# A minibinder for a Hyphomicrobiales response regulator receiver

The target is a response regulator receiver from Hyphomicrobiales.

Target sequence: MRIGVDTSRTDNKRVFVVSGDEVTSAILTFMLTDGNETHELRDIEAAFEKGAEWKPDLLLVDAALVKAQGLSVLQDIAYRLPGAKVAIVVEEKDSGDAKTWVGAGAHAIIAHPLTIEAVRRQTDILLGRLSTKPKVQLFPRIPRTGSGV

Starting binder: EEEEEEEEEEEEEEEERAYRRLKKELFRMLQLFLKNKNPKDPKARKKLKAVIREWRRQKRRLRRIRRRRRRRRRRRRQ

Predicted starting complex, target first:
């Protein structure tokens, strides 16, 4: 048995890295190669084509592609790749659009400057590997103002 | 006659070590690149791309070695 950087995340989810910038695409792919099966796609149409044969669990989409096609692309992704989570990778100059993209269907924003830790954490949250949600409600559904169960 | 399985295991281990060294180097270079406030610097981007290409090549090579060993082990056991 070798000691080292072994995959401790074994559910092997499918992640599309969708970017026209070769360096950005390679960086994200490198950050996510452990514990995920990644595919690099240069545009959203390629993602639809690949997703028809191999359905993704998550798409990381470069903000430049969303801007080029407009907000309707987020609805198109939701329709054509149902069940997939969408994170938009955003440069600082585009940070003002983040709320608009979330309102239109993006599940998360991954902002520059990128760090390995931030990208992995956000990906793990979206893929259901980390819970940031409140703990499961254990109380009965009886609204009361007092000591309760 | 030498043991072919032992040679195959040594080859895979050597390639795993090489892959891990390169991955560690790429991790360090990436951390430095991401701290750089000029992400469009063509010299820095060119350097990073070169290491990423080598990382992809070594990853493919290791995958091929592992697949070849799995097939050979199955044939020898049958």
């Amino acid at each position: 048995m070798r000691i080292g950087v072994d995959t401790s995340r074994t559910d092997n989810k499918r992640v599309f890295v969708v970017s026209g910038d070769e360096v950005t695409s390679a960086i994200l792919t490198f950050m996510l190669t452990d514990g995920n099966e990644t595919h690099e796609l240069r545009d959203i149409e390629a993602a639809f084509e690949k997703g028809a044969e191999w359905k993704p669990d998550l798409l990381l989409v470069d903000a430049a592609l969303v801007k080029a096609q407009g907000l309707s692309v987020l609805q198109d992704i939701a329709y054509r790749l149902p069940g997939a989570k969408v994170a938009i990778v955003v440069e600082e100059k585009d940070s003002g659009d983040a709320k608009t993209w979330v309102g239109a269907g993006a599940h998360a924003i991954i902002a520059h400057p990128l760090t390995i830790e931030a990208v992995r954490r956000q990906t793990d949250i979206l893929l259901g590997r980390l819970s940031t949600k409140p703990k499961v409600q254990l109380f009965p559904r009886i609204p009361r103002t007092g000591s309760g169960v | 006659e030498e043991e072919e399985e032992e040679e195959e295991e040594e080859e895979e281990e050597e390639e795993e070590r090489a892959y891990r060294r390169l991955k560690k180097e790429l991790f360090r270079m990436l951390q430095l690149f991401l701290k750089n406030k000029n992400p469009k610097d063509p010299k820095a981007r060119k350097k990073l791309k070169a290491v990423i290409r080598e990382w992809r090549r070594q990853k493919r090579r290791l995958r091929r070695i592992r697949r070849r060993r799995r097939r050979r082990r199955r044939r020898r056991r049958q």

All structures and binding effects described here are predicted by computation; none is measured in a laboratory.

## Helix 2 and the loop before it

The first variant is Arg63→Val, at a binder helix 2 position with no lasting target contact. Predicted affinity holds steady. Valine makes no contact either, and although binder Trp55 picks up target Thr29, the starting design remains the reference.

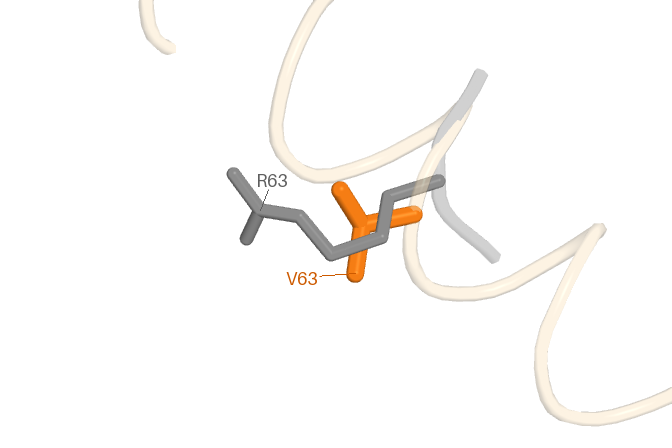
Arg63→Val, with no target residue near enough to draw; close-ups show old side chains in gray, new ones in orange and target residues in blue. Dashes in these pictures mark polar contacts in a single prediction; the text follows the consensus of the predictions, so the two can differ.

Pro39→Gln/Ile52→Leu changes a loop proline with no stable target contact and a helix 2 isoleucine resting on target Ala26. Predicted affinity rises, and this becomes the reference. Leu52 reaches target Phe30 as well as Ala26, Gln39 grazes target His112, Pro113 and Leu114, and binder Trp55 adds target Thr29. Leucine's shape may suit this nonpolar surface better, but either mutation could be responsible.

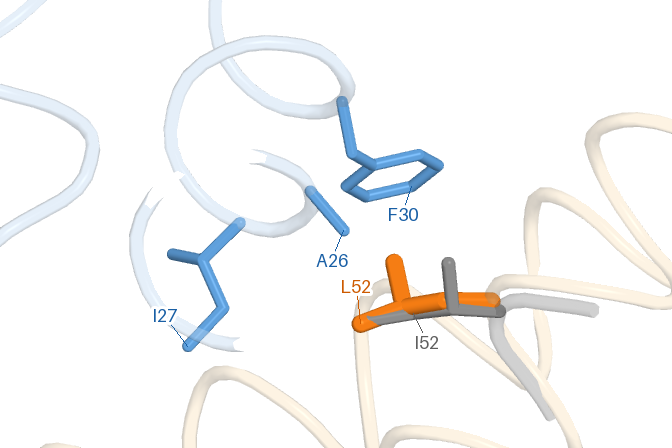
Ile52→Leu beside target Ala26, Ile27 and Phe30.

## The nonpolar patch and its edges

In Leu30→Phe/Leu52→His, the helix 1 leucine starts out against target Ile27, Phe30, Met31 and Ile116, and Leu52 against target Ala26 and Phe30. The variant underperforms badly in silico. The new phenylalanine loses Met31 and Ile116, while His52 loses Phe30 and hydrogen-bonds to target Glu40. Binder Leu48 also leaves target Ile27. The polar bond probably cannot repay so much lost packing.

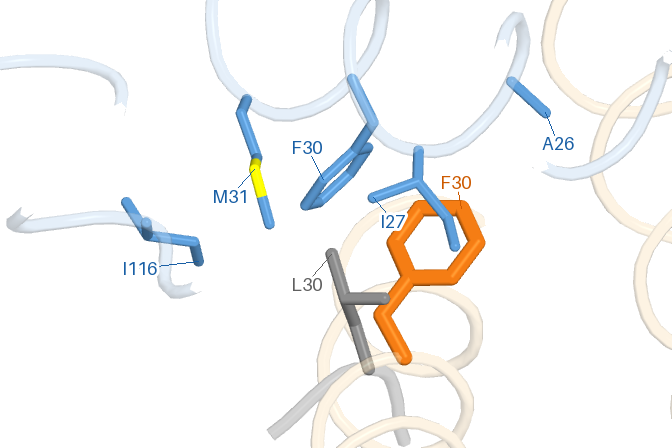
Leu30→Phe with target Ala26, Ile27, Phe30, Met31 and Ile116.

Leu34→Asp/Arg71→His replaces a helix 1 leucine touching target Leu114 and a helix 2 arginine away from the interface. The pair is predicted to be harmful. Asp34 lies against target Thr115 instead, and His71 makes no contact. Binder Leu30 loses target Met31, and binder Leu52 loses target Phe30. A short, charged side chain is likely a poor partner for Leu114.

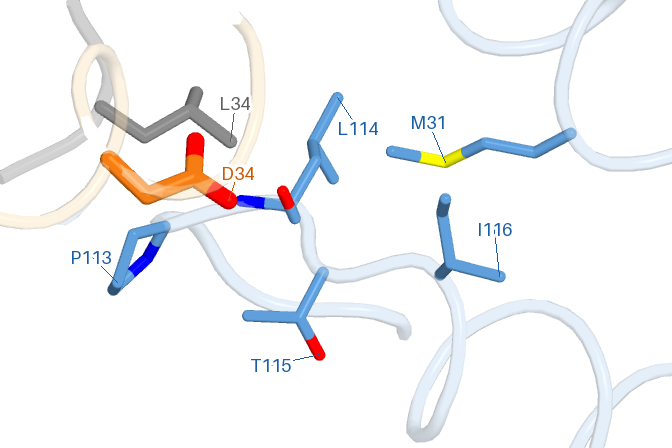
Leu34→Asp near target Met31, Leu114 and Thr115.

Leu34→Lys/Lys37→Trp alters the same leucine and a loop lysine that skims target Pro113. Predicted affinity falls. Trp37 settles against Pro113, but Lys34 trades Leu114 for Thr115, and binder Phe27 and Leu30 lose target Phe30 and Met31, respectively. Both charges give up Leu114, suggesting a nonpolar preference at position 34, though neither is tested alone.

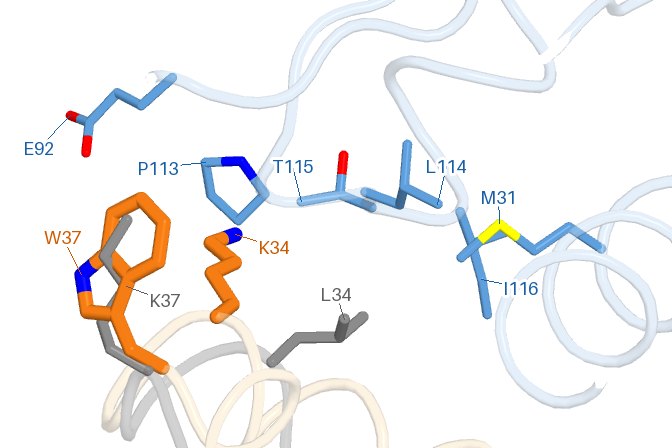
Leu34→Lys/Lys37→Trp near target Pro113, Leu114 and Thr115.

Leu52→Gly/Lys59→Tyr changes two helix 2 residues: the leucine on target Ala26 and Phe30, and a lysine hydrogen-bonded to target Thr33. Predicted affinity falls steeply. The complex cannot be modelled reliably, so no new contacts can be described. Glycine removes the packing side chain and tends to destabilize helices, a plausible cause, but tyrosine may contribute.

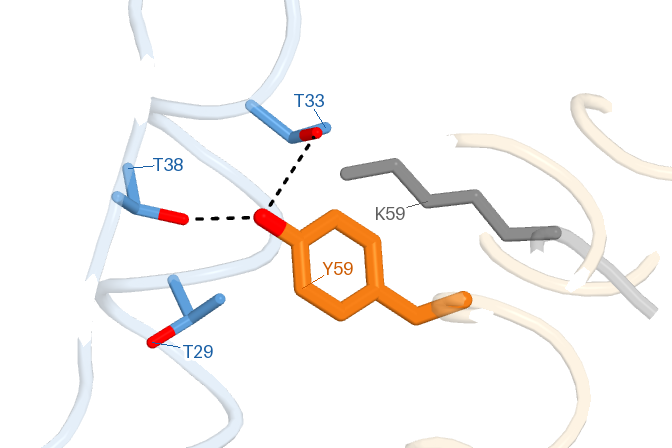
Lys59→Tyr near target Thr29, Thr33 and Thr38.

## Helix 1 against target Ile27 and Phe30

Phe33→Ala removes a binder ring that lies on target Ile27. On its own, this mutation is predicted to be very harmful. Alanine keeps no steady contact with the target. The ring probably provides cover for Ile27 that a methyl group is too short to supply.

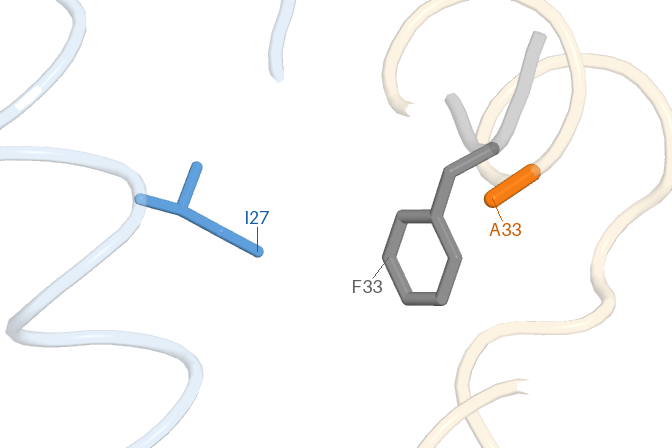
Phe33→Ala beside target Ile27.

Leu26→Ala shortens a binder side chain touching target Phe30. The variant outperforms the reference in silico and replaces it. Alanine still touches Phe30, binder Leu52 gains target Ile27, and binder Phe27 gains target Val149, while binder Arg56 leaves target Ala26. Less bulk here may let the neighbouring side chains settle more closely onto the target.

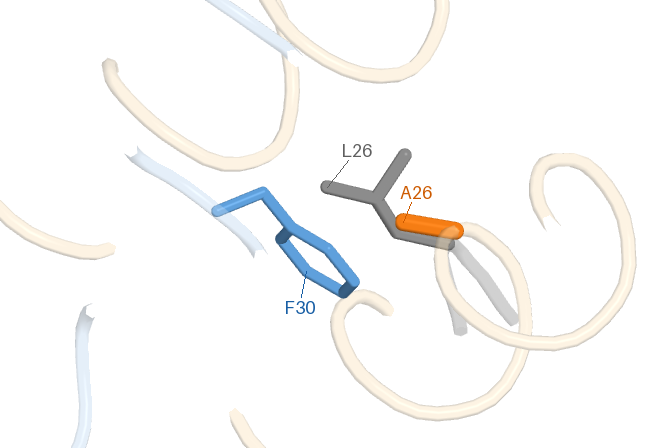
Leu26→Ala beside target Phe30.

Leu30→Val/Arg66→His pairs the leucine on target Ile27, Phe30, Met31 and Ile116 with a helix 2 arginine that has no target partner. The combination is predicted to be harmless, and the reference stays. Val30 keeps only Phe30 and Ile116, and His66 touches nothing on the target. Binder Leu34 loses its contact with target Met31, but binder Phe33 gains target Val23, perhaps offsetting the losses.

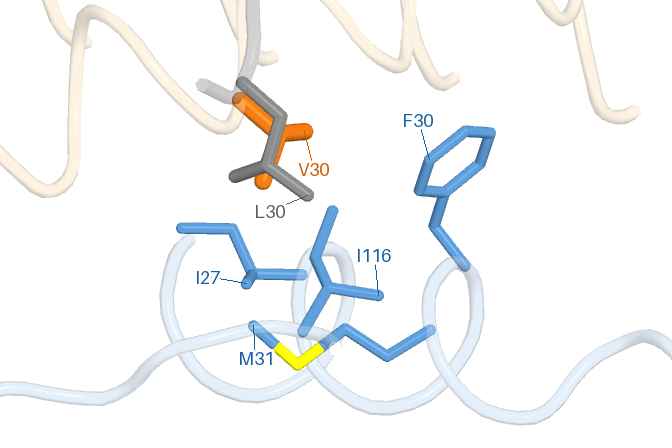
Leu30→Val with target Ile27, Phe30, Met31 and Ile116.

## Charged contacts and their neighbours

Trp55→Val/Arg56→Asn replaces a helix 2 tryptophan spanning target Thr29, Phe30 and Thr33, and an arginine salt-bridged to target Glu40. Predicted affinity hardly moves, so neither is kept. Val55 retains Phe30, and Asn56 only brushes Thr29 and Glu40. Binder Arg53 now pairs with Glu40, and binder Lys59 bonds to the backbone of Thr33, which may compensate.

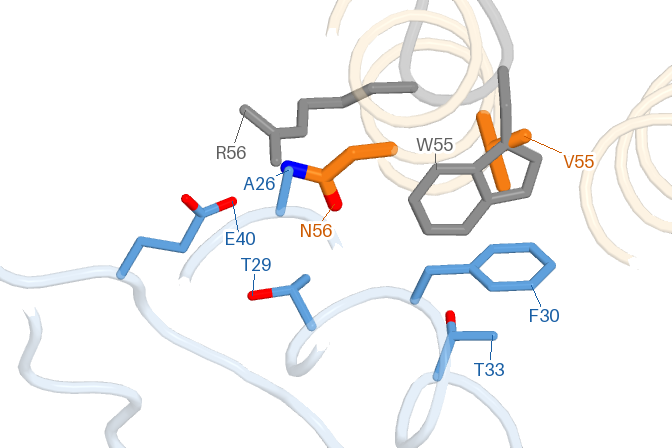
Trp55→Val/Arg56→Asn near target Thr29, Phe30, Thr33 and Glu40.

Lys23→Ile/Phe27→Ala acts on helix 1, where the lysine lies on target Phe30 and pairs with target Asp34, and the phenylalanine touches target Phe30, Ile116 and Val149. A large drop in predicted affinity follows. The binder shifts on the target, with Ile23 only grazing Phe30 and Ala27 keeping Phe30 alone. The salt bridge and the ring may both help position the helix; their effects cannot be separated.

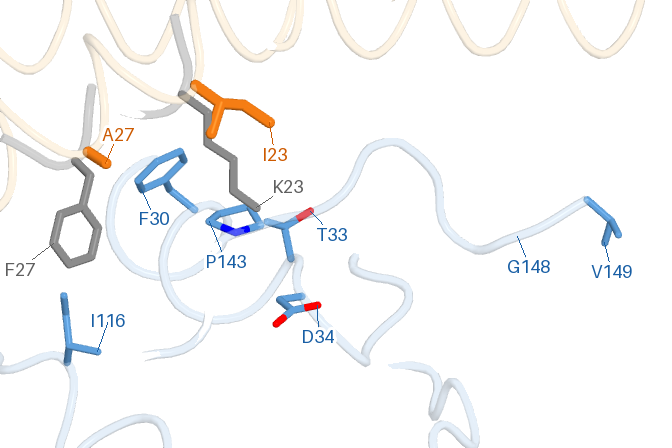
Lys23→Ile/Phe27→Ala near target Phe30, Asp34, Ile116 and Val149.

Lys49→Leu/Arg56→Lys involves two helix 2 salt bridges. Lys49 pairs with target Glu22 and lies along Glu22 and Val23, while Arg56 pairs with target Glu40. The mutations are predicted to be helpful together, giving a new reference. Leu49 keeps the packing without the charge, and Lys56 preserves the Glu40 bridge; binder Phe27 loses target Val149. Leucine may suit Val23 better while binder Arg53 still serves Glu22, though neither mutation is isolated.

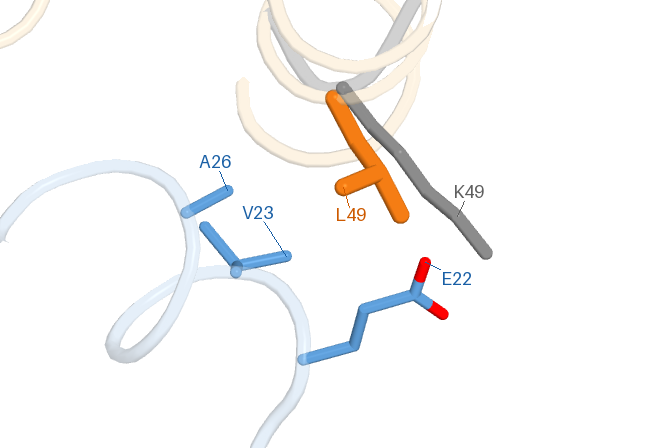
Lys49→Leu with target Glu22, Val23 and Ala26.

Lys59→Arg swaps the binder residue that hydrogen-bonds to target Thr33. The variant performs on a par with the reference in silico and is not kept. Arginine makes the same bond, so either long, basic donor seems adequate.

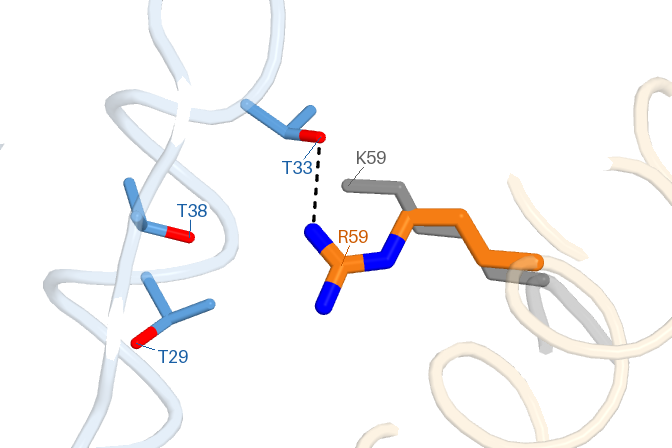
Lys59→Arg near target Thr29, Thr33 and Thr38.

## Both helices around target Phe30

Leu30→Val now comes alone, shortening the binder's contact with target Ile27, Phe30, Met31 and Ile116. It is predicted to be harmless, and leucine stays. Again valine holds Phe30 and Ile116 while binder Phe33 picks up target Val23. A smaller aliphatic residue appears sufficient here.

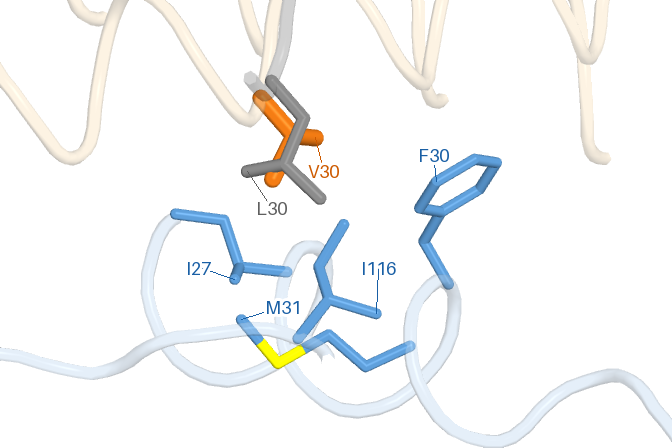
Leu30→Val with target Ile27, Phe30, Met31 and Ile116.

Tyr19→Leu/Leu52→Val changes a helix 1 tyrosine that lightly touches target Thr33 and the leucine now covering target Ala26, Ile27 and Phe30. Predicted affinity falls sharply. Leu19 has no stable contact, Val52 reaches only Ala26, and binder Trp55 loses target Thr29. Valine's short reach is the likelier cause, although losing the tyrosine may matter too.

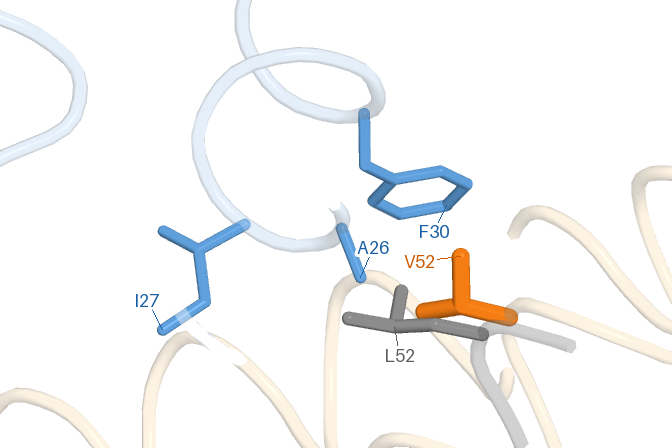
Leu52→Val with target Ala26, Ile27 and Phe30.

Leu30→Arg/Leu34→Tyr replaces the leucine on target Ile27, Phe30, Met31 and Ile116 and its neighbour on target Met31 and Leu114. The variant underperforms in silico. Arg30 loses Phe30 and Ile116, while Tyr34 touches target Ile27, Pro113 and Leu114. Binder Phe33 moves from Ile27 to target Val23. A charge within the nonpolar patch is probably costly, and the tyrosine may displace Phe33.

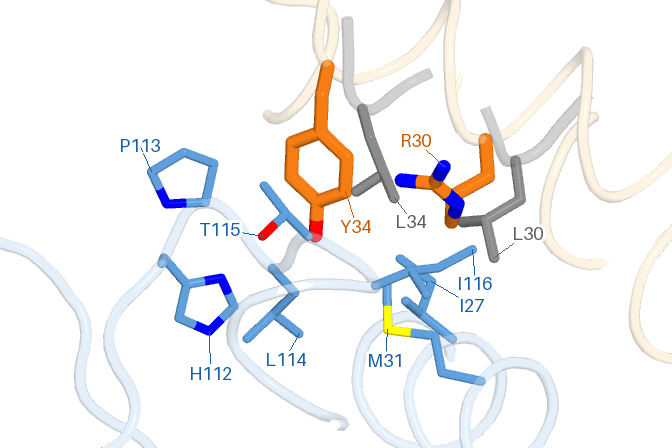
Leu30→Arg/Leu34→Tyr near target Ile27, Met31, Pro113, Leu114 and Ile116.

Glu16→Leu/Lys59→Arg combines a helix 1 glutamate outside the interface with the lysine bonded to target Thr33. Predicted affinity is essentially unchanged, as is the reference. Leu16 finds no target partner and Arg59 keeps the hydrogen bond, consistent with the arginine's result alone.

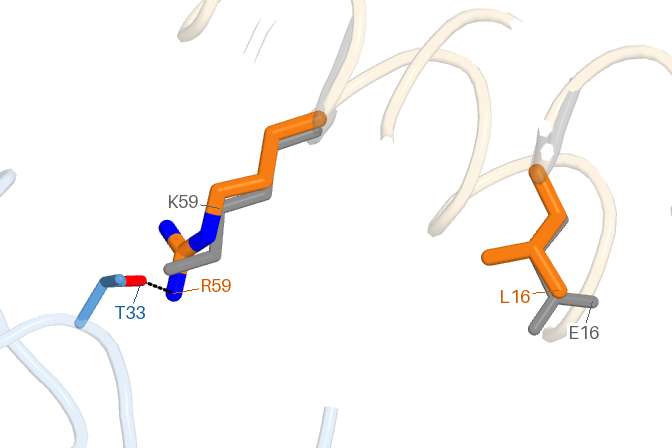
Glu16→Leu/Lys59→Arg with target Thr33.

Leu30→Phe/Lys56→Ala alters the leucine on target Ile27, Phe30, Met31 and Ile116 and the lysine paired with target Glu40. The pair is predicted to be severely harmful. The new ring misses target Phe30, binder Phe33 loses Ile27, and Ala56 loses the salt bridge. Since the earlier Arg56→Asn variant tolerates losing that bridge, with Arg53 stepping in, crowding by the ring or an unreplaced bridge could each explain the drop.

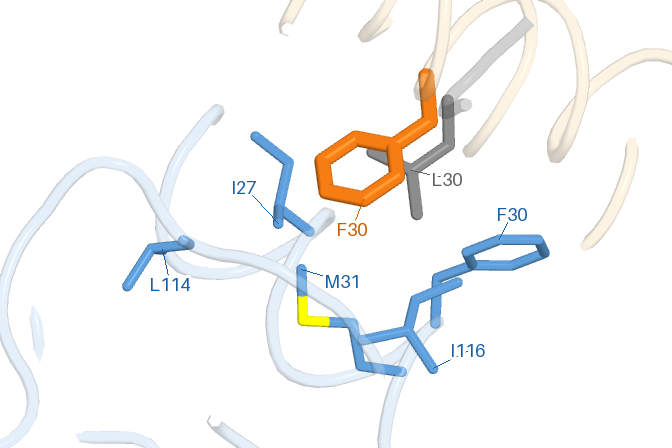
Leu30→Phe with target Ile27, Phe30, Met31, Leu114 and Ile116.

Gln31→Glu puts a charge on a helix 1 residue at the fringe of target Ile116. The mutation is predicted to be harmless and is not carried forward. Glutamate makes the same glancing contact, probably leaving its charge exposed to water.

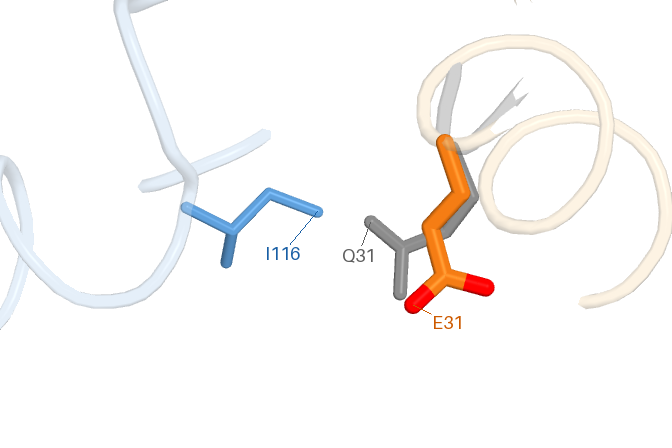
Gln31→Glu beside target Ile116.

## What the target wants from a binder

The best design carries Leu26→Ala/Pro39→Gln/Lys49→Leu/Ile52→Leu/Arg56→Lys. It far outperforms the starting binder in silico, and its interface is modelled with confidence.

Final binder: EEEEEEEEEEEEEEEERAYRRLKKEAFRMLQLFLKNKNQKDPKARKKLLAVLREWKRQKRRLRRIRRRRRRRRRRRRQ

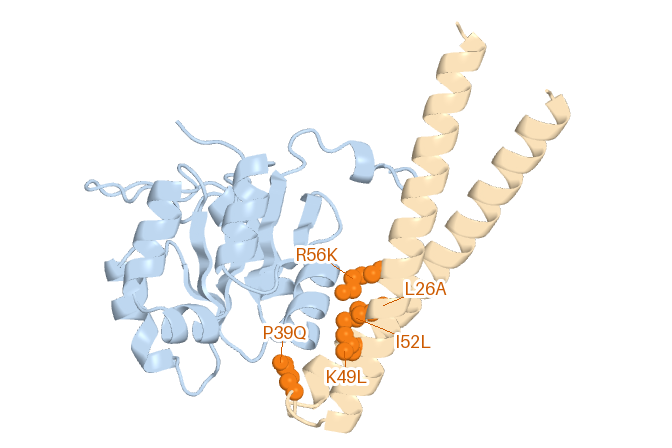
The whole final complex, with the target pale blue, the binder pale orange and side chains that differ from the start as orange spheres.

The predictions favor close nonpolar packing over target Ile27, Phe30, Met31, Leu114 and Ile116. On binder helix 1, that means phenylalanine at 33, small alanine at 26, and leucine or valine at 30. Each of these positions has support from a single mutation. Paired mutations also point to keeping Phe27 and Leu34. On helix 2, they favor leucine at 52, spanning target Ala26, Ile27 and Phe30, and leucine at 49 beside target Val23. Binder Leu48 and Trp55 extend the packing, though the tryptophan appears replaceable.

Around this patch, the favored design sets basic residues against target acids: Lys23 with Asp34, Lys40 with Glu91, Arg45 with Asp21, Arg53 with Glu22, and Lys56 with Glu40. Not all are tested, and some seem able to cover for one another. Lysine or arginine at binder position 59 suits target Thr33.

The predictions argue most directly against trimming binder Phe33 to alanine. With less certainty, because the mutations come in pairs, they also disfavor phenylalanine or arginine at 30, a charge or tyrosine at 34, glycine, valine or histidine at 52, and losing Lys23 and Phe27 together. The substitutions tried at binder positions 16, 31, 63 and 66 offer no predicted gain.